The target is pyridoxamine 5'-phosphate oxidase.

Target sequence: MTTPSASSPSVARMVELVREESLRLLASVSMGRVGFTHQALPVIRPVNHLVTDNGDIVIRTHAGAALLTSASASEVVVYEADRIDEDTHTGWSVMVTGKASRVTDPQVLSRYHVELTPWVNRDMEYVVRIKAELVAGYRLTR

Starting minibinder sequence: FPNLERQLEIVIRLANEQLKDGVSIEDALGLAGMVLAHLAEMDYLVNGGDPKVLELVGEAAERVDEIAEEHRKEQEKRAKKQ

The two are predicted to dock like this:
């Protein structure tokens, strides 16, 4: 926890966000970080994402082999995105936890390929859907 | 604390599902631990640290540990059938 500096006129505070607002904020940025455990160690990878109409997170990642090492192993991940103004120390952070699965339907892949920008199935990239089962969002306000 | 209780039940369920799906005990406990620690830390930052929240998070951690121990015992039984 960081106390405000003498140059700040007010103390920022954290406010918990409800699910709908958290997912809306997550959808307002295009980049975040997927976190998971691999061989007992935490791993974090920056990725581009989309938020679907029903609130799932779709990402493209080269980390798919480590994240999906067996049919079901490493199925649960965390996904975080934020926007915090470094000068005012206001903004938000959203963390999603849920099951991750590989997207394999060609029509679904074609849609996400266009929206997530480029090229992949042949470059060993995976399209992964993360179900937003747990959503924890926070806002720093003045 | 109904939102927190719901979140904790999700953590417990996801940990159990990971173990049933063959995720190692270490990976399942590691992920659950990170999420539980995050929830407790956010309560400290938002509310100043309510002892009831720490109690609830601790109970969830204990439940996850119990599930992992049950899974470990089941693995040991299968190995002994060799």
């Amino acid at each position: 926890m960081t106390t405000p500096s003498a140059s700040s006129p007010s103390v920022a505070r954290m406010v918990e966000l409800v699910r709908e607002e958290s997912l809306r904020l997550l959808a307002s940025v295009s980049m975040g970080r997927v976190g998971f455990t691999h061989q007992a160690l935490p791993v974090i990878r920056p990725v581009n994402h989309l938020v679907t109409d029903n609130g799932d997170i779709v990402i493209r990642t080269h980390a798919g082999a480590a994240l999906l090492t067996s049919a079901s192993a490493s199925e649960v991940v965390v996904y975080e995105a934020d926007r915090i103004d470094e000068d005012t120390h206001t903004g938000w952070s959203v963390m999603v936890t849920g099951k991750a699965s590989r997207v394999t339907d060609p029509q679904v892949l074609s849609r996400y390929h266009v929206e997530l920008t480029p090229w992949v199935n042949r470059d060993m990239e995976y399209v992964v859907r993360i179900k937003a089962e747990l959503v924890a969002g926070y806002r720093l306000t003045r | 604390f109904p939102n927190l209780e719901r979140q904790l039940e999700i953590v417990i369920r996801l940990a159990n599902e990971q173990l049933k799906d063959g995720v190692s005990i270490e990976d399942a406990l590691g992920l659950a631990g990170m999420v539980l620690a995050h929830l407790a830390e956010m309560d400290y930052l938002v509310n100043g640290g309510d002892p009831k929240v720490l109690e609830l998070v601790g109970e969830a951690a204990e439940r996850v540990d119990e599930i992992a121990e049950e899974h470990r015992k089941e693995q040991e039984k299968r190995a002994k059938k060799q």

All structures here are computed, and every binding outcome is a prediction drawn from their interfaces rather than a measurement.

The first design makes the swap I10E in the binder's first helix, where Ile10 packs against the target's Glu133 and Leu134. The I10E variant shows no real gain or loss in predicted binding, and the starting sequence remains the best design so far. Glu10 still rests on Leu134 but leaves Glu133, which the binder's Leu14 now touches. On the second helix, the binder's Asp43 gains packing and a hydrogen bond with the target's Tyr138. The carbon stem of glutamate may be enough to cover Leu134, with the new contacts offsetting any loss.

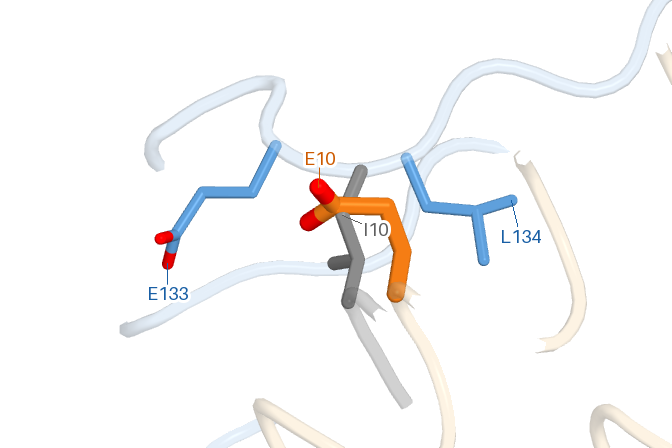
The I10E swap beside the target's Glu133 and Leu134, with the old side chain in gray, the new one in orange and target residues in blue. In every panel, a dashed line is a polar contact in that particular model; the description keeps to bonds found in a majority of the models.

Q18K replaces Gln18, a first-helix residue that lies against the target's Val76. Lysine at this spot in the binding region is predicted to strongly disfavor binding, and the swap is dropped. The variant has no reliable modelled placement on the target, so its contacts cannot explain the loss. One possibility is that a longer, charged side chain is a poor substitute for a neutral amide beside the nonpolar valine.

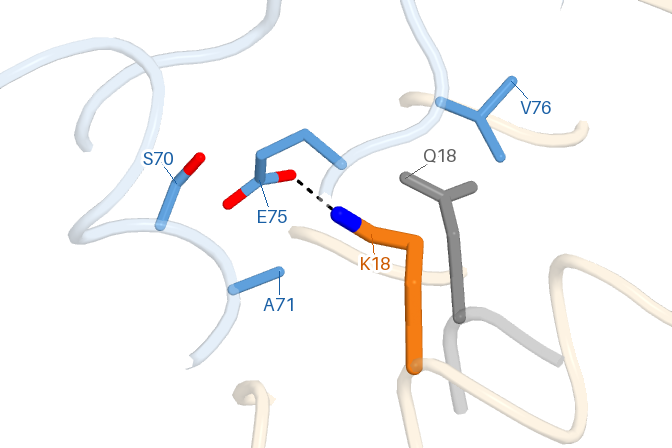
Q18K with the target's Ser70, Ala71, Glu75 and Val76.

Q7E alters Gln7, earlier in the same helix, which packs on the target's Leu134 and hydrogen bonds to the backbone of Val135. With Q7E installed, the binder is expected to bind about as well as before, so Gln7 stays. Glu7 keeps the Leu134 contact, loses the hydrogen bond and puts its negative charge near the target's Glu16. Since these drawbacks cost so little, the backbone bond is probably not a major anchor.

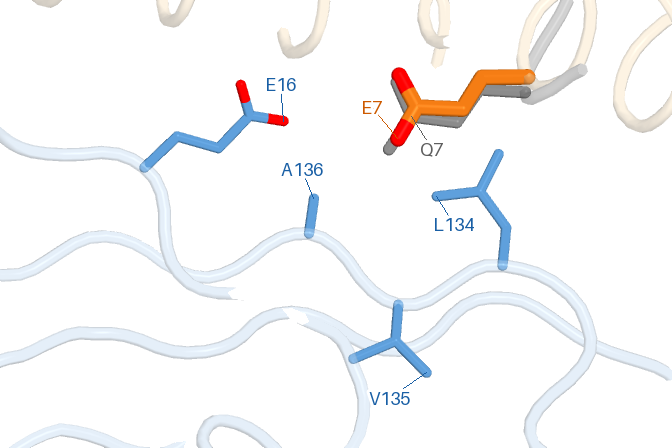
Q7E with the target's Glu16, Leu134, Val135 and Ala136.

H38N falls in the binder's second helix, where His38 leans on Met95 in a target strand. Benchmarked against the best design so far, the H38N variant ranks lower for predicted binding and is set aside. Asn38 also touches Met95, so the contacts alone do not account for the difference. A small amide likely covers the methionine less well than the flat face of a ring.

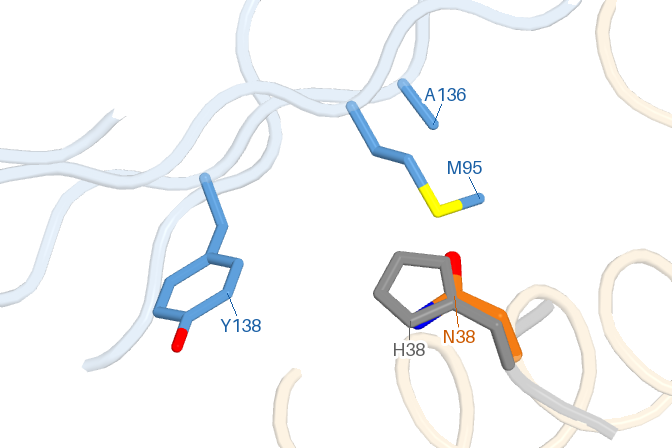
H38N with the target's Met95, Ala136 and Tyr138.

E17R reverses the charge of Glu17, a first-helix residue that packs on the target's Lys99 and forms a salt bridge with it. Introduced into the best design so far, E17R boosts predicted binding, and this variant takes over as the best. Arg17 gives up Lys99 and pairs with the target's Glu133, while the binder's Asn3 gains packing against the target's Glu16. This patch offers partners of either charge, and arginine's long reach and broad guanidinium group may make Glu133 the more rewarding one.

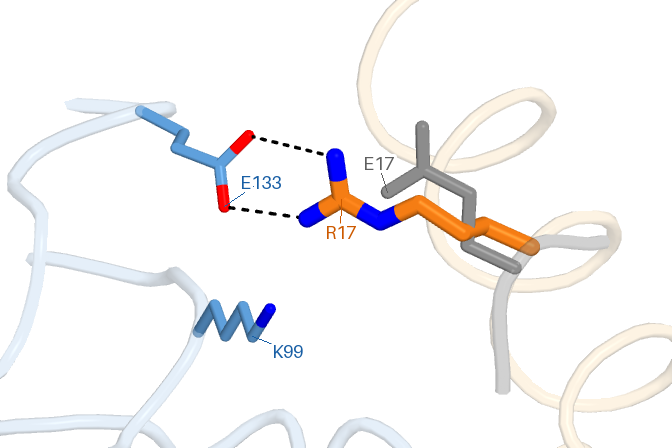
E17R with the target's Lys99 and Glu133.

Q18N shortens the binder's Gln18, which sits on the target's Val76, by one carbon. For the Q18N variant, the computed strength of binding shrinks, and the E17R design stays ahead. Asn18 still packs on Val76 and adds a hydrogen bond to its backbone. The binder's Leu14 picks up the target's Glu133 and its Val46 picks up Glu16, while its Asn3 stops packing on Glu16. These contacts offer no clear cause, though a shorter amide may reach the valine only at some cost to the fit around it.

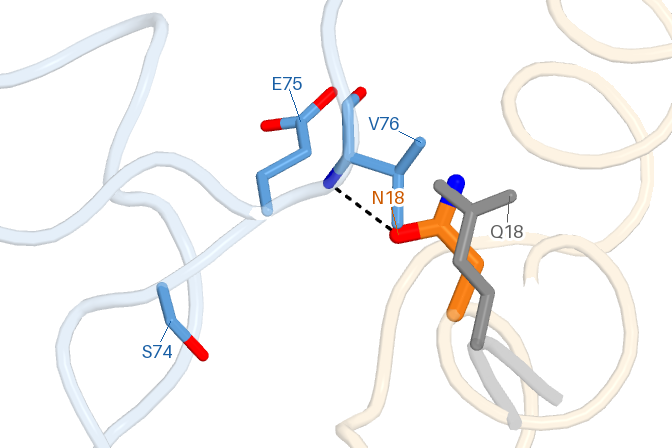
Q18N with the target's Ser74, Glu75 and Val76.

The next design combines L14Q and M34Y. The binder's Leu14, in the first helix, packs on the target's Val76, and its Met34, in the second, packs on Phe36. The double variant is predicted to bind the target far worse, and both swaps are dropped. It settles into no trustworthy pose. Putting a polar amide in place of leucine could weaken a hydrophobic contact, and a rigid tyrosine could crowd a space that suits flexible methionine, but the two effects cannot be separated.

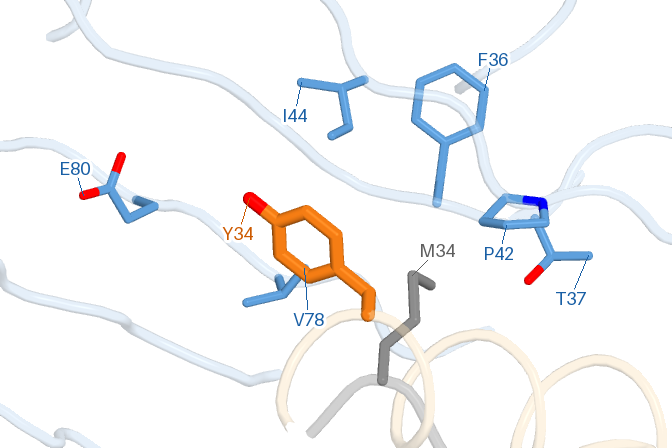
M34Y with the target's Phe36, Thr37, Pro42, Ile44, Val78 and Glu80.

L31I moves the branch point of Leu31, a second-helix side chain that contacts the target's Val76 and Val77. Isoleucine in this part of the binding region favors binding in the prediction, and L31I joins E17R in the best design so far. Ile31 keeps Val76, leaves Val77 and now packs on the target's Phe36 and Thr37. The binder's Asp27 gains a further hydrogen bond to Thr37, and its Leu14 touches the target's Glu133. As the two side chains are equal in size and similarly hydrophobic, shape is the likely reason: branching nearer the backbone seems to seat the helix better against these strands.

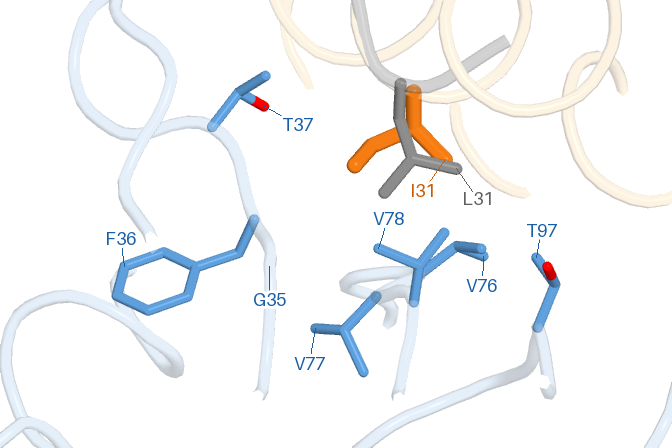
L31I with the target's Gly35, Phe36, Thr37, Val76, Val77, Val78 and Thr97.

M42L changes Met42, further along the second helix, which packs against the target's Met14 and Tyr138. With M42L installed, the design is expected to be a much inferior binder, so methionine is retained. No dependable pose emerges to show what leucine touches. Both residues are hydrophobic, which suggests that the site depends on methionine's long, unbranched chain bending to fit its neighbors.

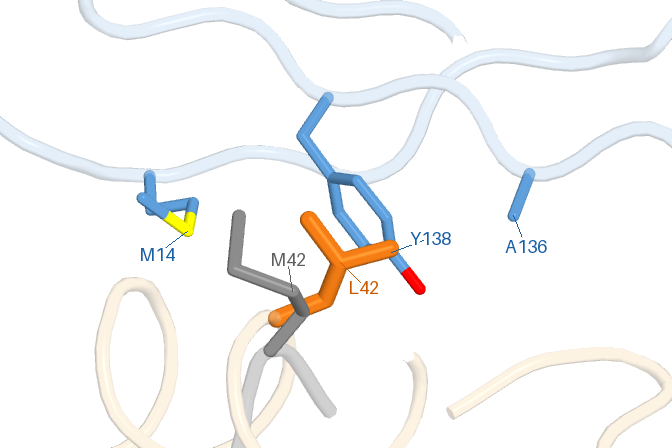
M42L laid onto the earlier design's pose, with the target's Met14, Ala136 and Tyr138.

V23I enlarges Val23, which sits in the loop between the binder's first two helices and only grazes the target's Ser74 and Glu75. Compared with the best design so far, the V23I variant ranks lower for predicted binding and is not kept. Ile23 packs on Glu75, but at the other end of the interface the binder's Asp43 loses its packing and hydrogen bond with the target's Tyr138 and moves away from Glu16. The added bulk may tilt the binder, in exchange for a nonpolar contact with a charged residue that offers little.

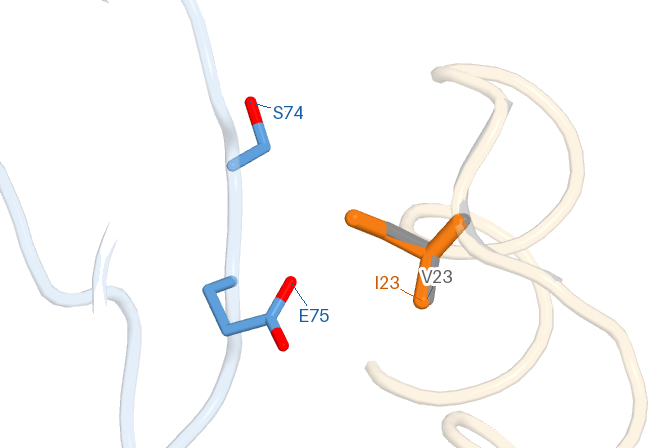
V23I with the target's Ser74 and Glu75.

Q18I puts a branched hydrophobic residue in place of the binder's Gln18, which rests on the target's Val76. Swapped into the best design so far, it severely impairs predicted binding and is discarded. The modelled placement is too uncertain for contacts to be read. Lysine, asparagine and isoleucine all fall short here, which suggests that the position needs both glutamine's length and its neutral polar tip. Asparagine, which keeps the amide, loses the least.

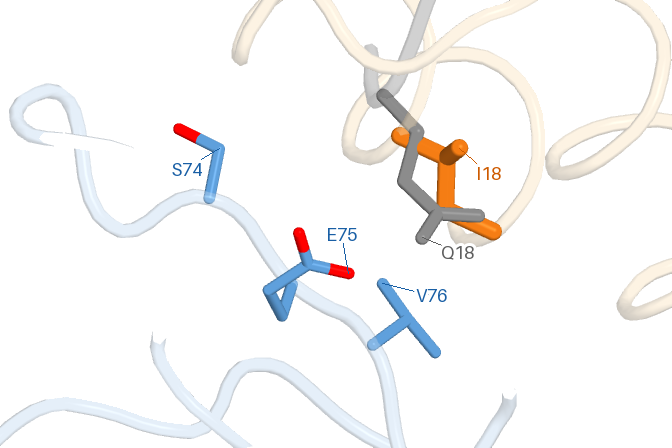
Q18I laid onto the earlier design's pose, with the target's Ser74, Glu75 and Val76.

N3E and L14F come together in the first helix. The binder's Asn3 hydrogen bonds to the target's Glu16, and its Leu14 packs on Val76 and Glu133. For this variant, the predicted strength of binding falls steeply, and neither swap is carried forward. The model finds no convincing way to dock it. Glu3 could repel Glu16, and phenylalanine could be too large for leucine's space. Both designs that replace Leu14 fare badly, but each has a second swap, so the case for leucine is only suggestive.

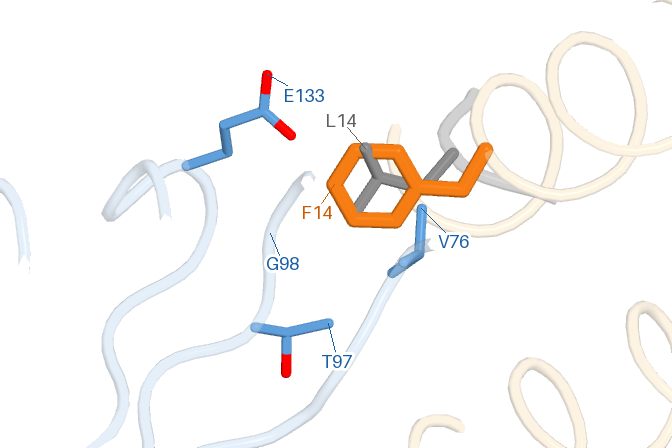
L14F with the target's Val76, Thr97, Gly98 and Glu133.

D43S trims Asp43 in the second helix, which packs on and hydrogen bonds to the target's Tyr138 but also lies near the like charge of Glu16. The D43S variant comes out roughly level in predicted binding, and the best design so far is unchanged. Ser43 hardly reaches either residue. The binder's Val46 gains contact with Glu16, while its Gln7 lets go of the target's Leu134 and Val135. Relief from charge repulsion may about cancel the lost contacts.

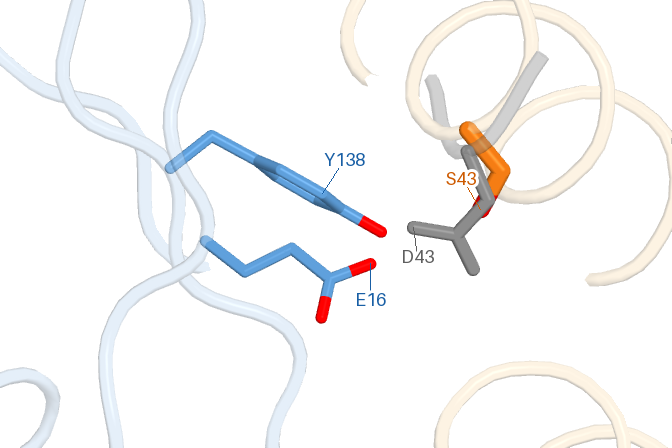
D43S with the target's Glu16 and Tyr138.

E26A and V46A reduce two second-helix side chains to methyl groups. The binder's Glu26 just brushes the target's Ala40, whereas its Val46 packs on Met14 and Tyr138. Together, these swaps are predicted to disfavor binding heavily, and both are rejected. Ala26 remains at the fringe near Ala40. Ala46 keeps Met14 but no longer reaches Tyr138, and the binder's Asp43 also stops packing on that tyrosine. Thinner coverage of Tyr138 is a plausible cause, although neither swap is tested alone.

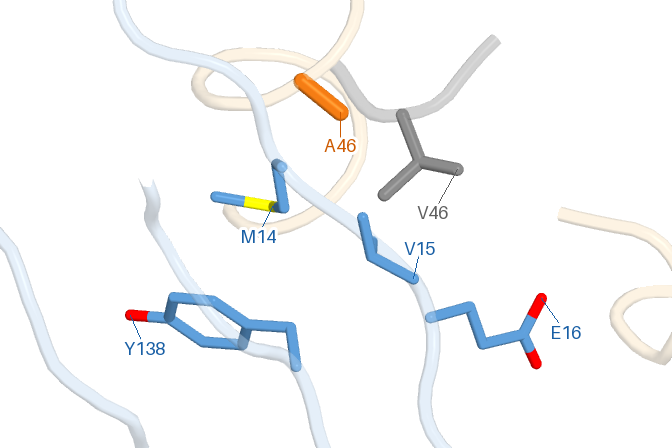
V46A with the target's Met14, Val15, Glu16 and Tyr138.

R17K exchanges one positive residue for another at the binder's Arg17, which forms a salt bridge with the target's Glu133. With R17K installed, the design is expected to be a weaker binder, so arginine stays. Lys17 misses the bridge and sits near the target's Lys99, another positive charge, while the binder's Arg13 pairs with Glu133 instead. Positive charge alone appears insufficient. Arginine's advantage over both lysine and glutamate probably lies in how its guanidinium reaches and engages Glu133.

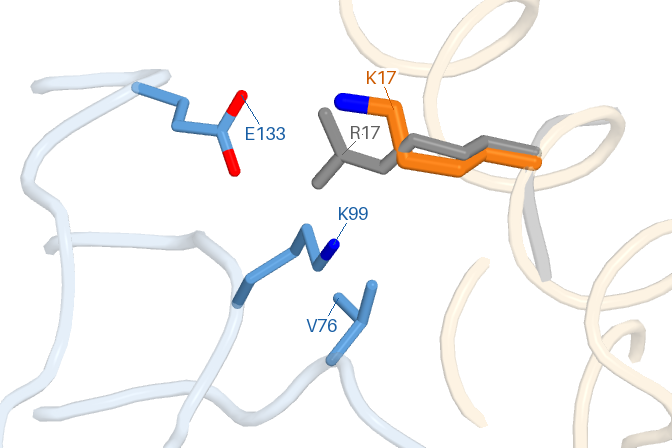
R17K with the target's Val76, Lys99 and Glu133.

H38Y and D43H are paired in the second helix. The binder's His38 packs on the target's Met95, and its Asp43 packs on and hydrogen bonds to Tyr138 while sitting close to the negative Glu16. Benchmarked against the best design so far, this variant ranks higher for predicted binding, and both swaps are carried forward. Tyr38 keeps Met95, adds packing on Tyr138 and hydrogen bonds to both the side chain and the backbone of the target's Ser93. His43 preserves the Tyr138 contacts and packs on Glu16 without the charge conflict. The binder's Met34 gains contact with the target's Phe36 and its Val46 with Glu16, though its Gln7 loses the bond to Val135. A larger ring at position 38 fits with the poorer showing of asparagine, and histidine may remove a repulsion without giving up the contacts that serine does. The credit cannot be assigned to either swap alone.

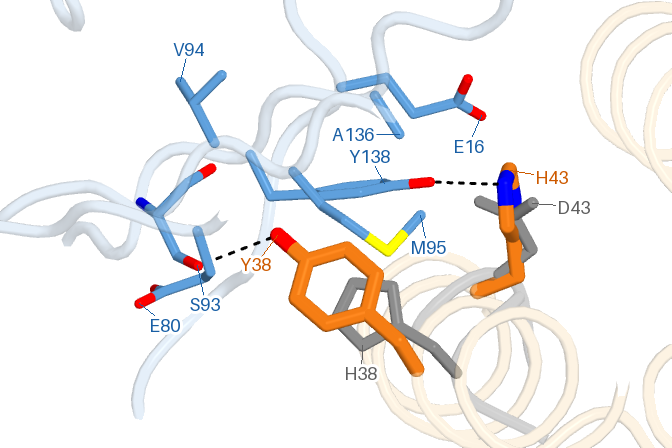
H38Y and D43H with the target's Glu16, Glu80, Ser93, Val94, Met95, Ala136 and Tyr138.

V35P places proline within the second helix, where Val35 packs on the target's Met95 and Thr97. Added to the best design so far, it leaves predicted binding essentially unaltered and is not adopted. Pro35 touches only Met95, and the binder's His43 loses its contacts with the target's Glu16 and Tyr138. Meanwhile the binder's Leu14 reaches the target's Thr97, its Met34 reaches Val78 and its Tyr38 reaches Ala136. Proline often bends a helix, and here the resulting shift seems to trade some contacts for others of similar worth.

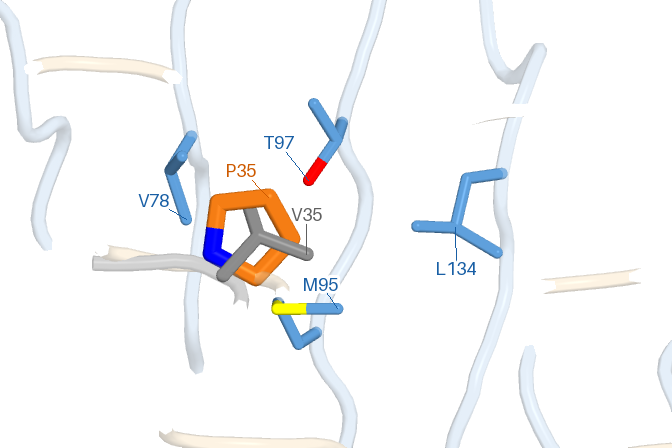
V35P with the target's Val78, Met95, Thr97 and Leu134.

The best design overall carries E17R, L31I, H38Y and D43H. It is predicted to bind far better than the starting design, and its interface is modelled with confidence.

Final sequence: FPNLERQLEIVIRLANRQLKDGVSIEDALGIAGMVLAYLAEMHYLVNGGDPKVLELVGEAAERVDEIAEEHRKEQEKRAKKQ

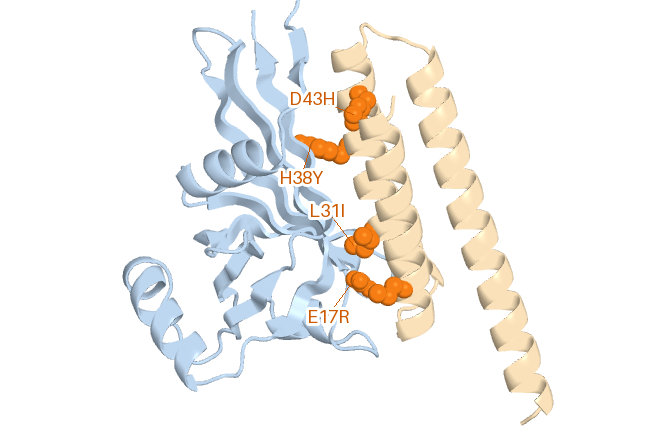
The whole final complex, with the target in pale blue, the binder in pale orange and the side chains that differ from the start as orange spheres.

The predictions favor a binder that lays two helices across the target's strands with closely fitted side chains. On the first helix, they favor arginine at position 17 to pair with the target's Glu133 and glutamine at 18 against Val76, probably with leucine beside it at 14. On the second, they favor isoleucine at 31 against the target's Phe36, Thr37 and Val76, with the binder's Asp27 hydrogen bonding to Thr37. Around the target's Met14 and Tyr138, they favor flexible methionine at 42 and, less certainly, a nonpolar residue larger than alanine at 46. Tyrosine at 38, reaching Ser93, Met95 and Tyr138, is favored in combination with histidine at 43, next to Glu16.

Binder positions 7, 10, 35 and 43 each tolerate a substitution with little predicted effect. The changes to avoid are lysine at 17, lysine, asparagine or isoleucine at 18, extra bulk at loop position 23, a small amide at 38 and leucine at 42. Swaps that look conservative move the predictions in both directions, so side-chain length and branching appear to matter here as much as charge or hydrophobicity.